# A nanobody against the Ypjf toxin, one mutation at a time

The target was the Ypjf toxin protein from Enterobacterales: MDTTAIREYQKIAAFLLEKHFGLTLNDTNLHDDAVVQALVELNVPVFEAINQLVEKYHLDRIDQNAWSPRSPLLTASHFMVAVLETVPENVQLVRSDETGDRPNQH

The starting nanobody, numbered sequentially along its chain, was: QLQLVESGGGLVQAGGSLRLSCTASGSTYLSGWFRQGPGKEREFVAYIMSNSNGGYYADSVKGRFTISRDNAKNTLYLQMNSLKSEDTAVYYCAAVYYLDGELYSVWGKGTRVTVSS

Predicted structure:
Amino acid sequence: MDTTAIREYQKIAAFLLEKHFGLTLNDTNLHDDAVVQALVELNVPVFEAINQLVEKYHLDRIDQNAWSPRSPLLTASHFMVAVLETVPENVQLVRSDETGDRPNQH
Amino acid sequence: QLQLVESGGGLVQAGGSLRLSCTASGSTYLSGWFRQGPGKEREFVAYIMSNSNGGYYADSVKGRFTISRDNAKNTLYLQMNSLKSEDTAVYYCAAVYYLDGELYSVWGKGTRVTVSS
Repeated sequence: MDTTAIREYQKIAAFLLEKHFGLTLNDTNLHDDAVVQALVELNVPVFEAINQLVEKYHLDRIDQNAWSPRSPLLTASHFMVAVLETVPENVQLVRSDETGDRPNQH
Repeated sequence: QLQLVESGGGLVQAGGSLRLSCTASGSTYLSGWFRQGPGKEREFVAYIMSNSNGGYYADSVKGRFTISRDNAKNTLYLQMNSLKSEDTAVYYCAAVYYLDGELYSVWGKGTRVTVSS
């Protein structure tokens, strides 16, 4: 099933992977729609799915100071920032007729 | 479209408690609290998934704040205990919900919490 839920999951995952690990979605199994579909159906948060990869592959953060290392795992704060950076805010939706599109057709 | 209304803010002395409420006009996928103190950027406080009993917290509030929800009332709560002056902020309810197969976020207008020393 190719749904917007899979694409939104992957968008958030791509943001977190790039920002914190310097990886793309395609560097992981999260590029596979079937893998993501299963995670969405099980309500696995994106950051938990990424943390499984971090533990399995011993991934290092690119945004941490090696002098004072913290856990490489993502937290709820990282997830919520990523959601807000990638999910559109429901502001006034101006949808009537875009100026670039014809208002009607005959 | 989903609307959020916060309540429960006020003036409280340090060490005191407040309970914030956020009532949504419909169901949400996840919801949480953010805050913005004077001259500071908005920061995450806590969130909870609609299908989970456990919340997730910022380190600065763990052990002092508890997030919960009542799905029958579409209401999110934040119990704030052992309040500190650093907790002074406008507290915003935020939610993520589905509309036509897509996720959207929405914010409340905020409720002010002032913690006096």

Every structure and every verdict on binding here came from a computed prediction of the interface, not from a measurement.

## The CDR3 loop

The first mutant carried Y97D in the nanobody's third binding loop, CDR3, where the tyrosine had made a hydrogen bond to the target's N90. The sequence containing Y97D was predicted to bind more loosely than the starting design, and it could not be placed on the target with confidence. Aspartate is much shorter than tyrosine and may have been unable to reach N90. The starting design remained the parent sequence, meaning the best so far, on which the next mutant was built and against which it was judged.

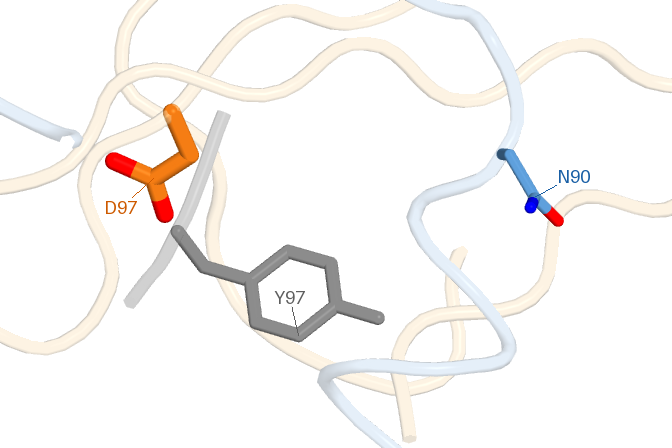
Y97D beside the target's N90, with the old side chain in gray, the new one in orange and the target in blue. These views use one predicted model apiece and draw its polar contacts as dashes; the text goes by what most predictions agree on, which may be fewer bonds.

L103I rearranged the branching of a side chain that lay against the target's E8 and V87. Its effect on predicted binding was roughly neutral, and the parent sequence was kept. Isoleucine touched the same residues, which suggested that this spot could accept either shape of medium-sized hydrophobic side chain.

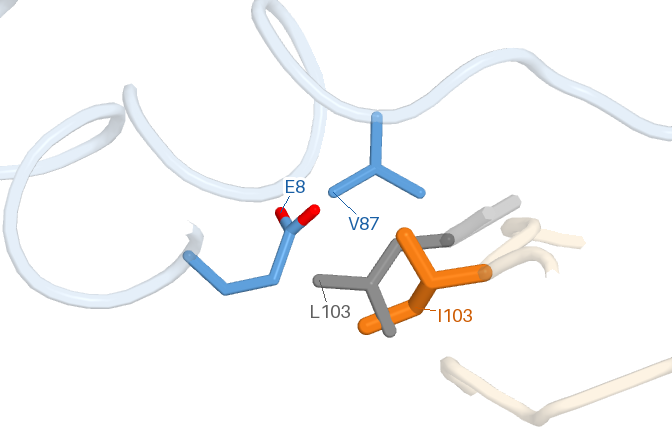
L103I with the target's E8 and V87, the old binder laid onto the new pose.

S105P replaced a serine whose backbone formed hydrogen bonds with the backbone of the target's P88 and N90. With this mutation, predicted binding worsened. No reliable pose emerged, but chemistry offered a likely reason. Proline has no amide hydrogen to donate and restricts the shape of the chain, both drawbacks where two backbones pair up.

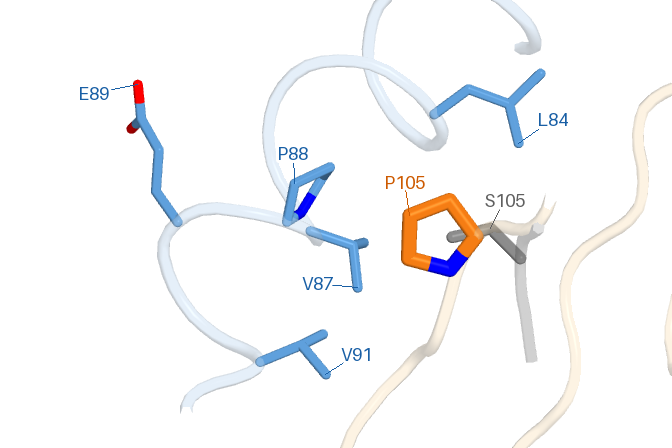
S105P with the target's L84, V87, P88, E89 and V91.

L99Y put an aromatic ring at a CDR3 position that had no consistent contact with the target. The sequence containing it bound with about the same predicted tightness and was not carried forward. The tyrosine found no lasting partner either, which probably explained why the swap mattered so little.

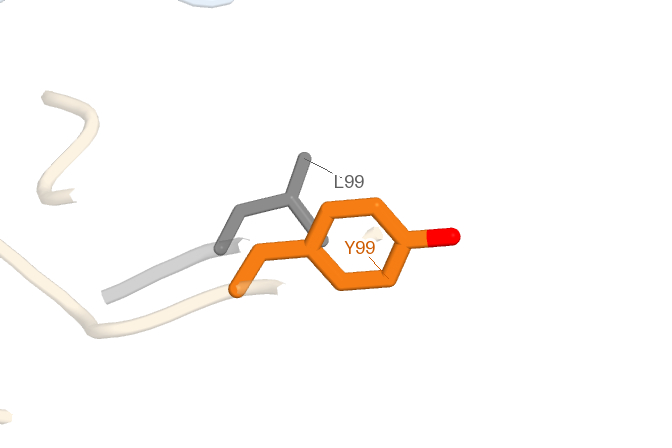
L99Y, with the old binder laid onto the new pose and no target residue near enough to draw.

E102I exchanged a negative charge for a hydrophobic side chain, again at a position without a steady partner on the target. The computed effect on binding was about neutral, so the glutamate stayed. Isoleucine also failed to engage the target, and the interface seemed to depend little on this charge.

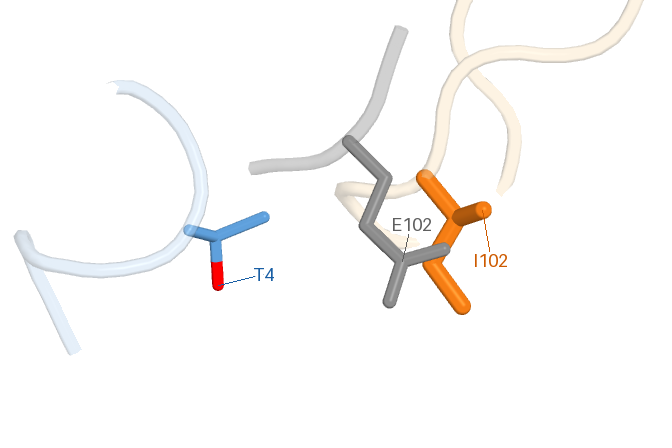
E102I with the target's T4.

S105K returned to the serine that paired with the backbone of the target's P88 and N90. Here predicted binding improved greatly, and the mutant became the parent sequence. K105 kept the backbone hydrogen bond with P88, lay along the target's L84, V87, P88 and E89, and formed a hydrogen bond to the backbone of L84.

Lysine probably suited this spot, where a target helix gives way to a loop, because its long carbon chain can cover a surface while its amino group reaches a backbone carbonyl. That apparently outweighed several losses: the backbone pairing with N90, the hydrogen bond from the binder's Y97 to N90, and the contact between the binder's W107 and E89.

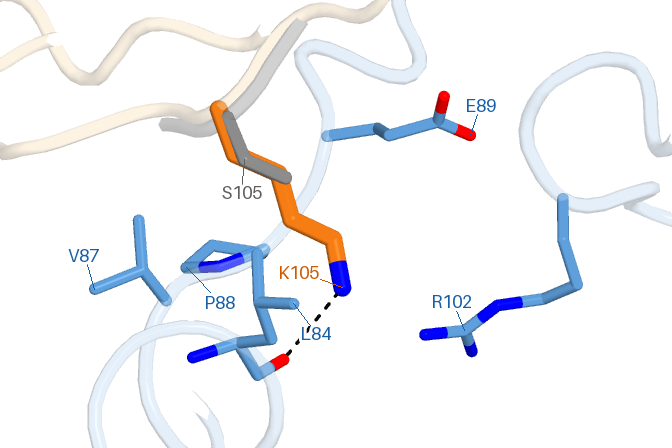
S105K with the target's L84, V87, P88, E89 and R102, the old binder laid onto the new pose.

## Along the target's surface from A76 to N90

Y47R, made on the parent sequence that now carried K105, changed a tyrosine at the edge of the nanobody's CDR2. Its ring had rested on the target's helical residues A76, F79 and M80. The sequence containing Y47R was predicted to bind far more loosely, and it gave no trustworthy pose. Those target side chains are all nonpolar, so they probably offered a charged arginine nothing in return for the water it would have to shed.

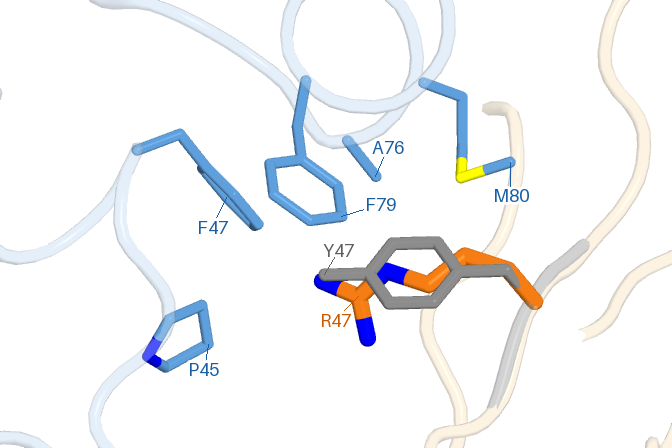
Y47R laid onto the earlier design's pose, with the target's P45, F47, A76, F79 and M80.

K105Y put a ring in place of the lysine that ran along the target's L84, V87, P88 and E89 and bonded to the L84 backbone. The effect on predicted binding was strongly detrimental. The modelled complex was too uncertain to read contacts from. A broad, rigid tyrosine may have been unable to follow the path of the slender, flexible lysine.

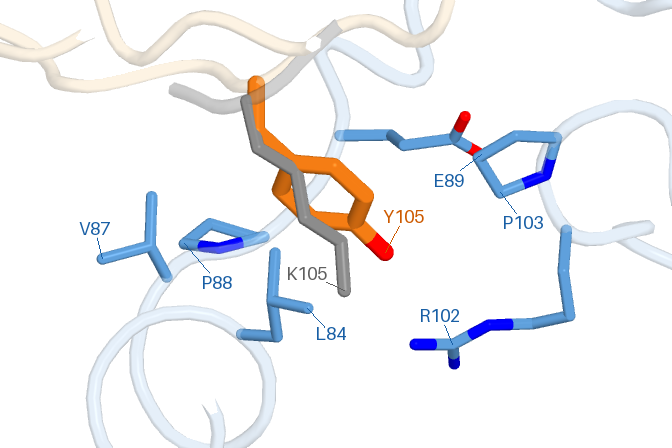
K105Y laid onto the earlier design's pose, with target residues including L84, V87, P88 and E89.

## The patch around the target's P45, F47 and A76

Y56V shortened a tyrosine at the far end of CDR2, which in the parent sequence sat against the target's P45 and F47. Predicted binding worsened sharply with this mutation, and the nanobody had no well-defined placement. Aromatic rings tend to fit well against proline and phenylalanine, and valine, although hydrophobic, probably lacked the reach and flat face to do the same.

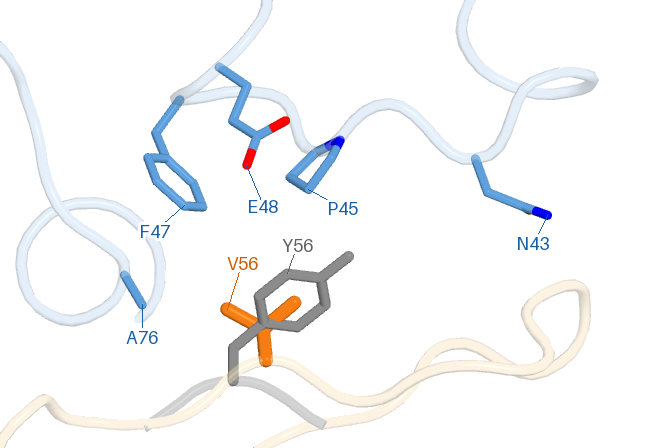
Y56V with the target's N43, P45, F47, E48 and A76.

Y56G removed the same side chain altogether, taking the ring away from the target's P45 and F47. The sequence containing it was expected to bind more loosely. Glycine only grazed the target's A76, the pose shifted, and the binder's Y98 lost its contact with the target's T4. The missing ring was again the likely cause, though the contacts did not explain why glycine cost less than valine.

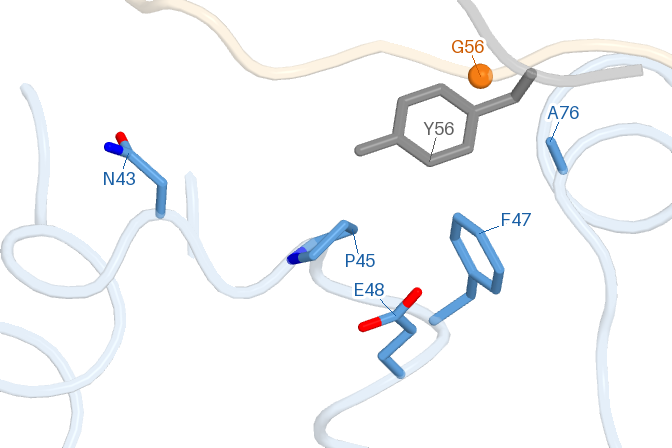
Y56G with the target's N43, P45, F47, E48 and A76.

Y47H placed a smaller, more polar ring where tyrosine had covered the target's A76, F79 and M80. Its computed effect on binding was severely detrimental, and no dependable pose was found. Taken with the arginine mutant, this suggested that the patch favored a large, mostly nonpolar side chain, and that being aromatic was not enough.

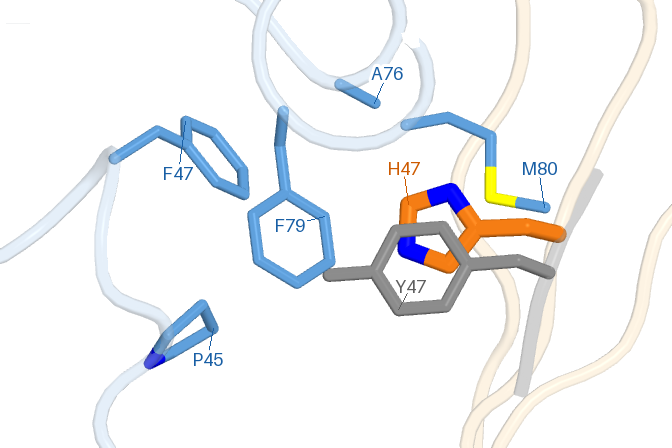
Y47H with the target's P45, F47, A76, F79 and M80.

## The target's loops at P88 and N43

K105N substituted a short, neutral amide for the lysine that bonded to the target's L84 backbone and lay along the loop beyond it. With this mutation, modelled binding became much worse. Asparagine still touched the target's L84 and E89, made a hydrogen bond to the backbone of V87, and paired its own backbone with P88 and N90. The binder's Y97 also regained its hydrogen bond to N90.

Plenty of polar contacts therefore did not guarantee a better prediction. Like the original serine, asparagine lacked the bond to the L84 backbone and the close fit against V87 and P88, so these may have been what set lysine apart, perhaps along with its charge.

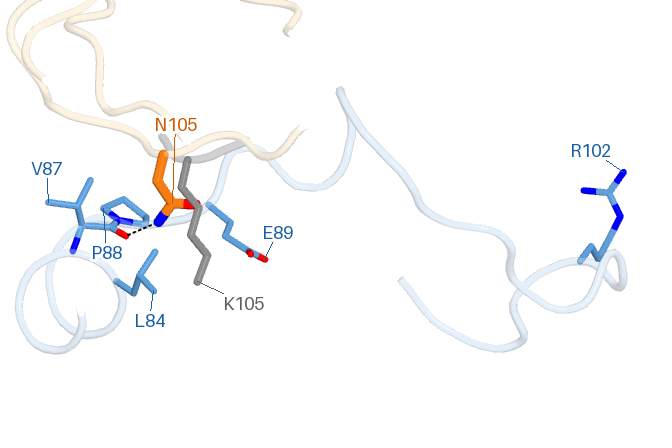
K105N with the target's L84, V87, P88, E89 and R102.

N51L changed a CDR2 asparagine that only brushed the target's N43 in the parent sequence. The sequence containing N51L was predicted to bind much more loosely. Leucine made no stable contact with the target, while the binder's Y56 picked up the target's A76 and its Y98 lost the target's T4. These small changes did not account for so large a drop. One possibility was that asparagine helped hold CDR2 in shape.

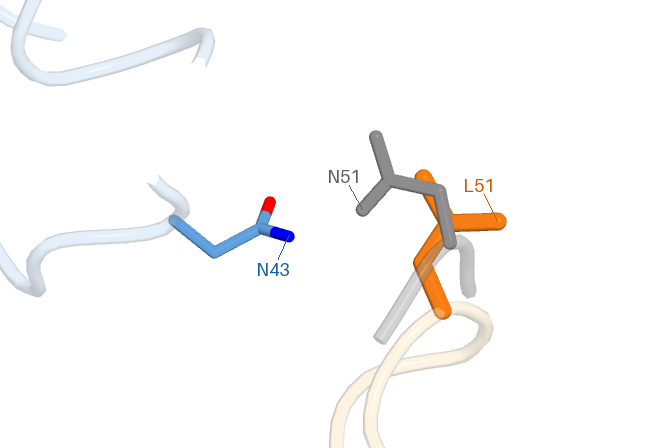
N51L with the target's N43.

Y104E introduced a negative charge in CDR3, where the tyrosine had leaned on the target's P88 and N90. The effect on predicted binding was detrimental. Glutamate kept the contact with N90 but lost P88. Meanwhile the binder's Y97 settled against N90 and hydrogen-bonded to it, and its K105 gained a backbone bond to the same residue. These gains apparently could not replace a ring lying on proline, and the target's nearby E89 may have made another acid unwelcome.

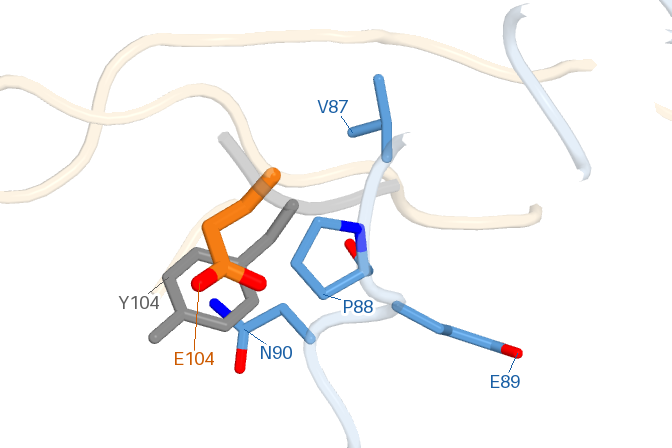
Y104E with the target's V87, P88, E89 and N90.

## Around the target's E8 and E48

Y29K altered a CDR1 tyrosine that made only glancing contact with the target's E8. Predicted binding improved with this mutation, and K29 joined K105 in the parent sequence. The lysine formed a salt bridge with E8, although the binder's Y98 lost its contact with the target's T4. The gain likely came from turning a marginal contact into a pairing of opposite charges.

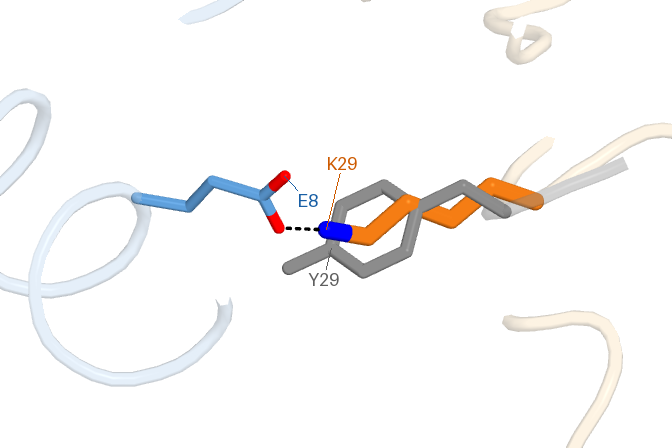
Y29K with the target's E8.

G54R added a long, positively charged side chain in CDR2, where glycine had made no regular contact with the target. The sequence containing G54R was predicted to bind more tightly and became the parent sequence, now carrying K29, R54 and K105. The arginine formed a salt bridge with the target's E48. Its length probably let it reach a charge that this position had previously left unused.

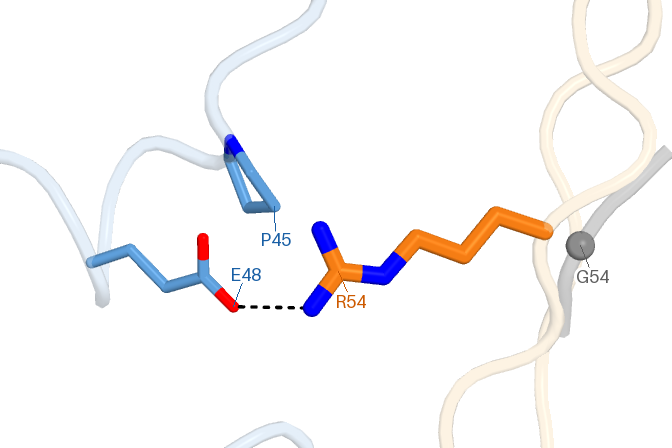
G54R with the target's P45 and E48.

Y56V was then tried on this updated parent sequence, in which the tyrosine still rested on the target's P45 and F47. Its effect on computed binding was again strongly detrimental. Valine just skimmed the target's A76, the salt bridge between the binder's R54 and the target's E48 disappeared, and the binder's Y98 came away from the target's E8. Beyond making its own contacts, the ring may have helped seat the nanobody so that others could form.

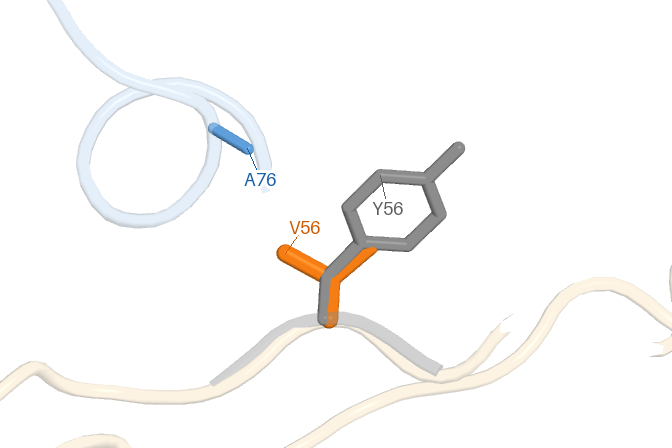
Y56V with the target's A76, the old binder laid onto the new pose.

L103K put a positive charge on a CDR3 position whose leucine lay against the target's E8. With this mutation, predicted binding worsened greatly, and the parent sequence was retained. K103 touched the target's E8 and V87 and formed a salt bridge with E8. However, the binder's K29 lost its own salt bridge to that glutamate, and its Y98 lost contact with it too. The two lysines probably competed for the same partner, so the new interaction displaced existing ones.

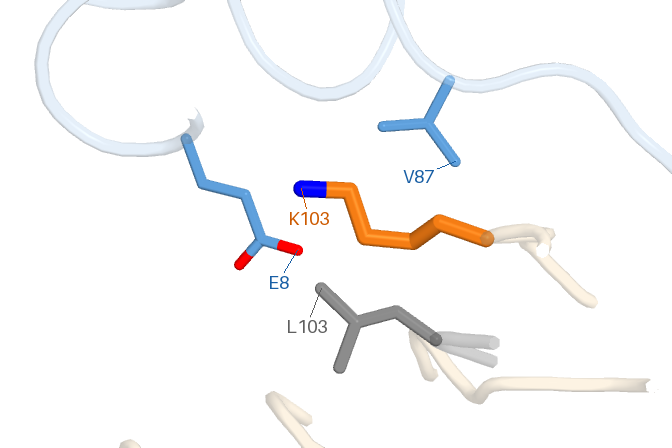
L103K with the target's E8 and V87.

## The whole interface

The best design in the series combined Y29K, G54R and S105K. It had a confidently modelled interface and was predicted to bind far better than the starting nanobody.

Its sequence was: QLQLVESGGGLVQAGGSLRLSCTASGSTKLSGWFRQGPGKEREFVAYIMSNSNRGYYADSVKGRFTISRDNAKNTLYLQMNSLKSEDTAVYYCAAVYYLDGELYKVWGKGTRVTVSS

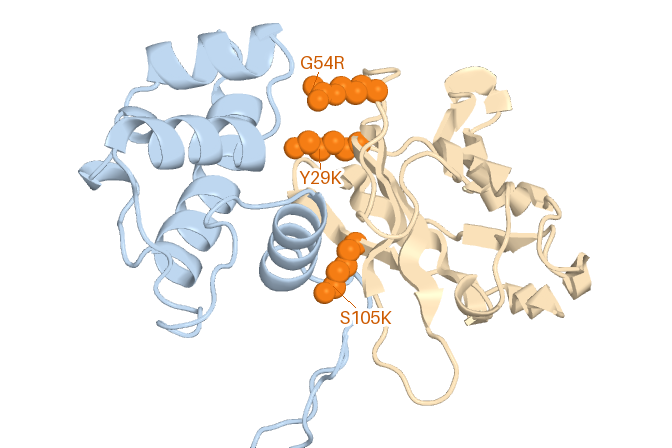
The final complex, with the target in pale blue, the binder in pale orange and the side chains that differ from the start as orange spheres.

The predictions favored a binder that covered the target's helical surface from A76 to L84 with large, mostly nonpolar side chains. The nanobody did this with L30, F34, F44, Y47 and W107. Only Y47 was varied, and neither arginine nor histidine could stand in for it. Tyrosines were also preferred at binder position 56, against the target's P45 and F47, and at position 104, against its P88 and N90.

Where the target's helix ran into a loop, the predictions favored lysine at binder position 105, with a backbone free to pair with P88 and a side chain long enough to reach the L84 backbone. They also favored a positive partner for each of the target's E8 and E48, supplied by the binder's K29 and R54. Beside K29, the binder's Y98 hydrogen-bonded to E8, and position 103 did best with a medium-sized hydrophobic residue. Positions 99 and 102 were indifferent to the mutations tried.

The changes to avoid in the binder, by these predictions, were shrinking or charging the tyrosines at 47, 56, 97 and 104, placing proline, tyrosine or asparagine at 105, exchanging N51 for leucine, and aiming a second lysine at a target glutamate that already had one.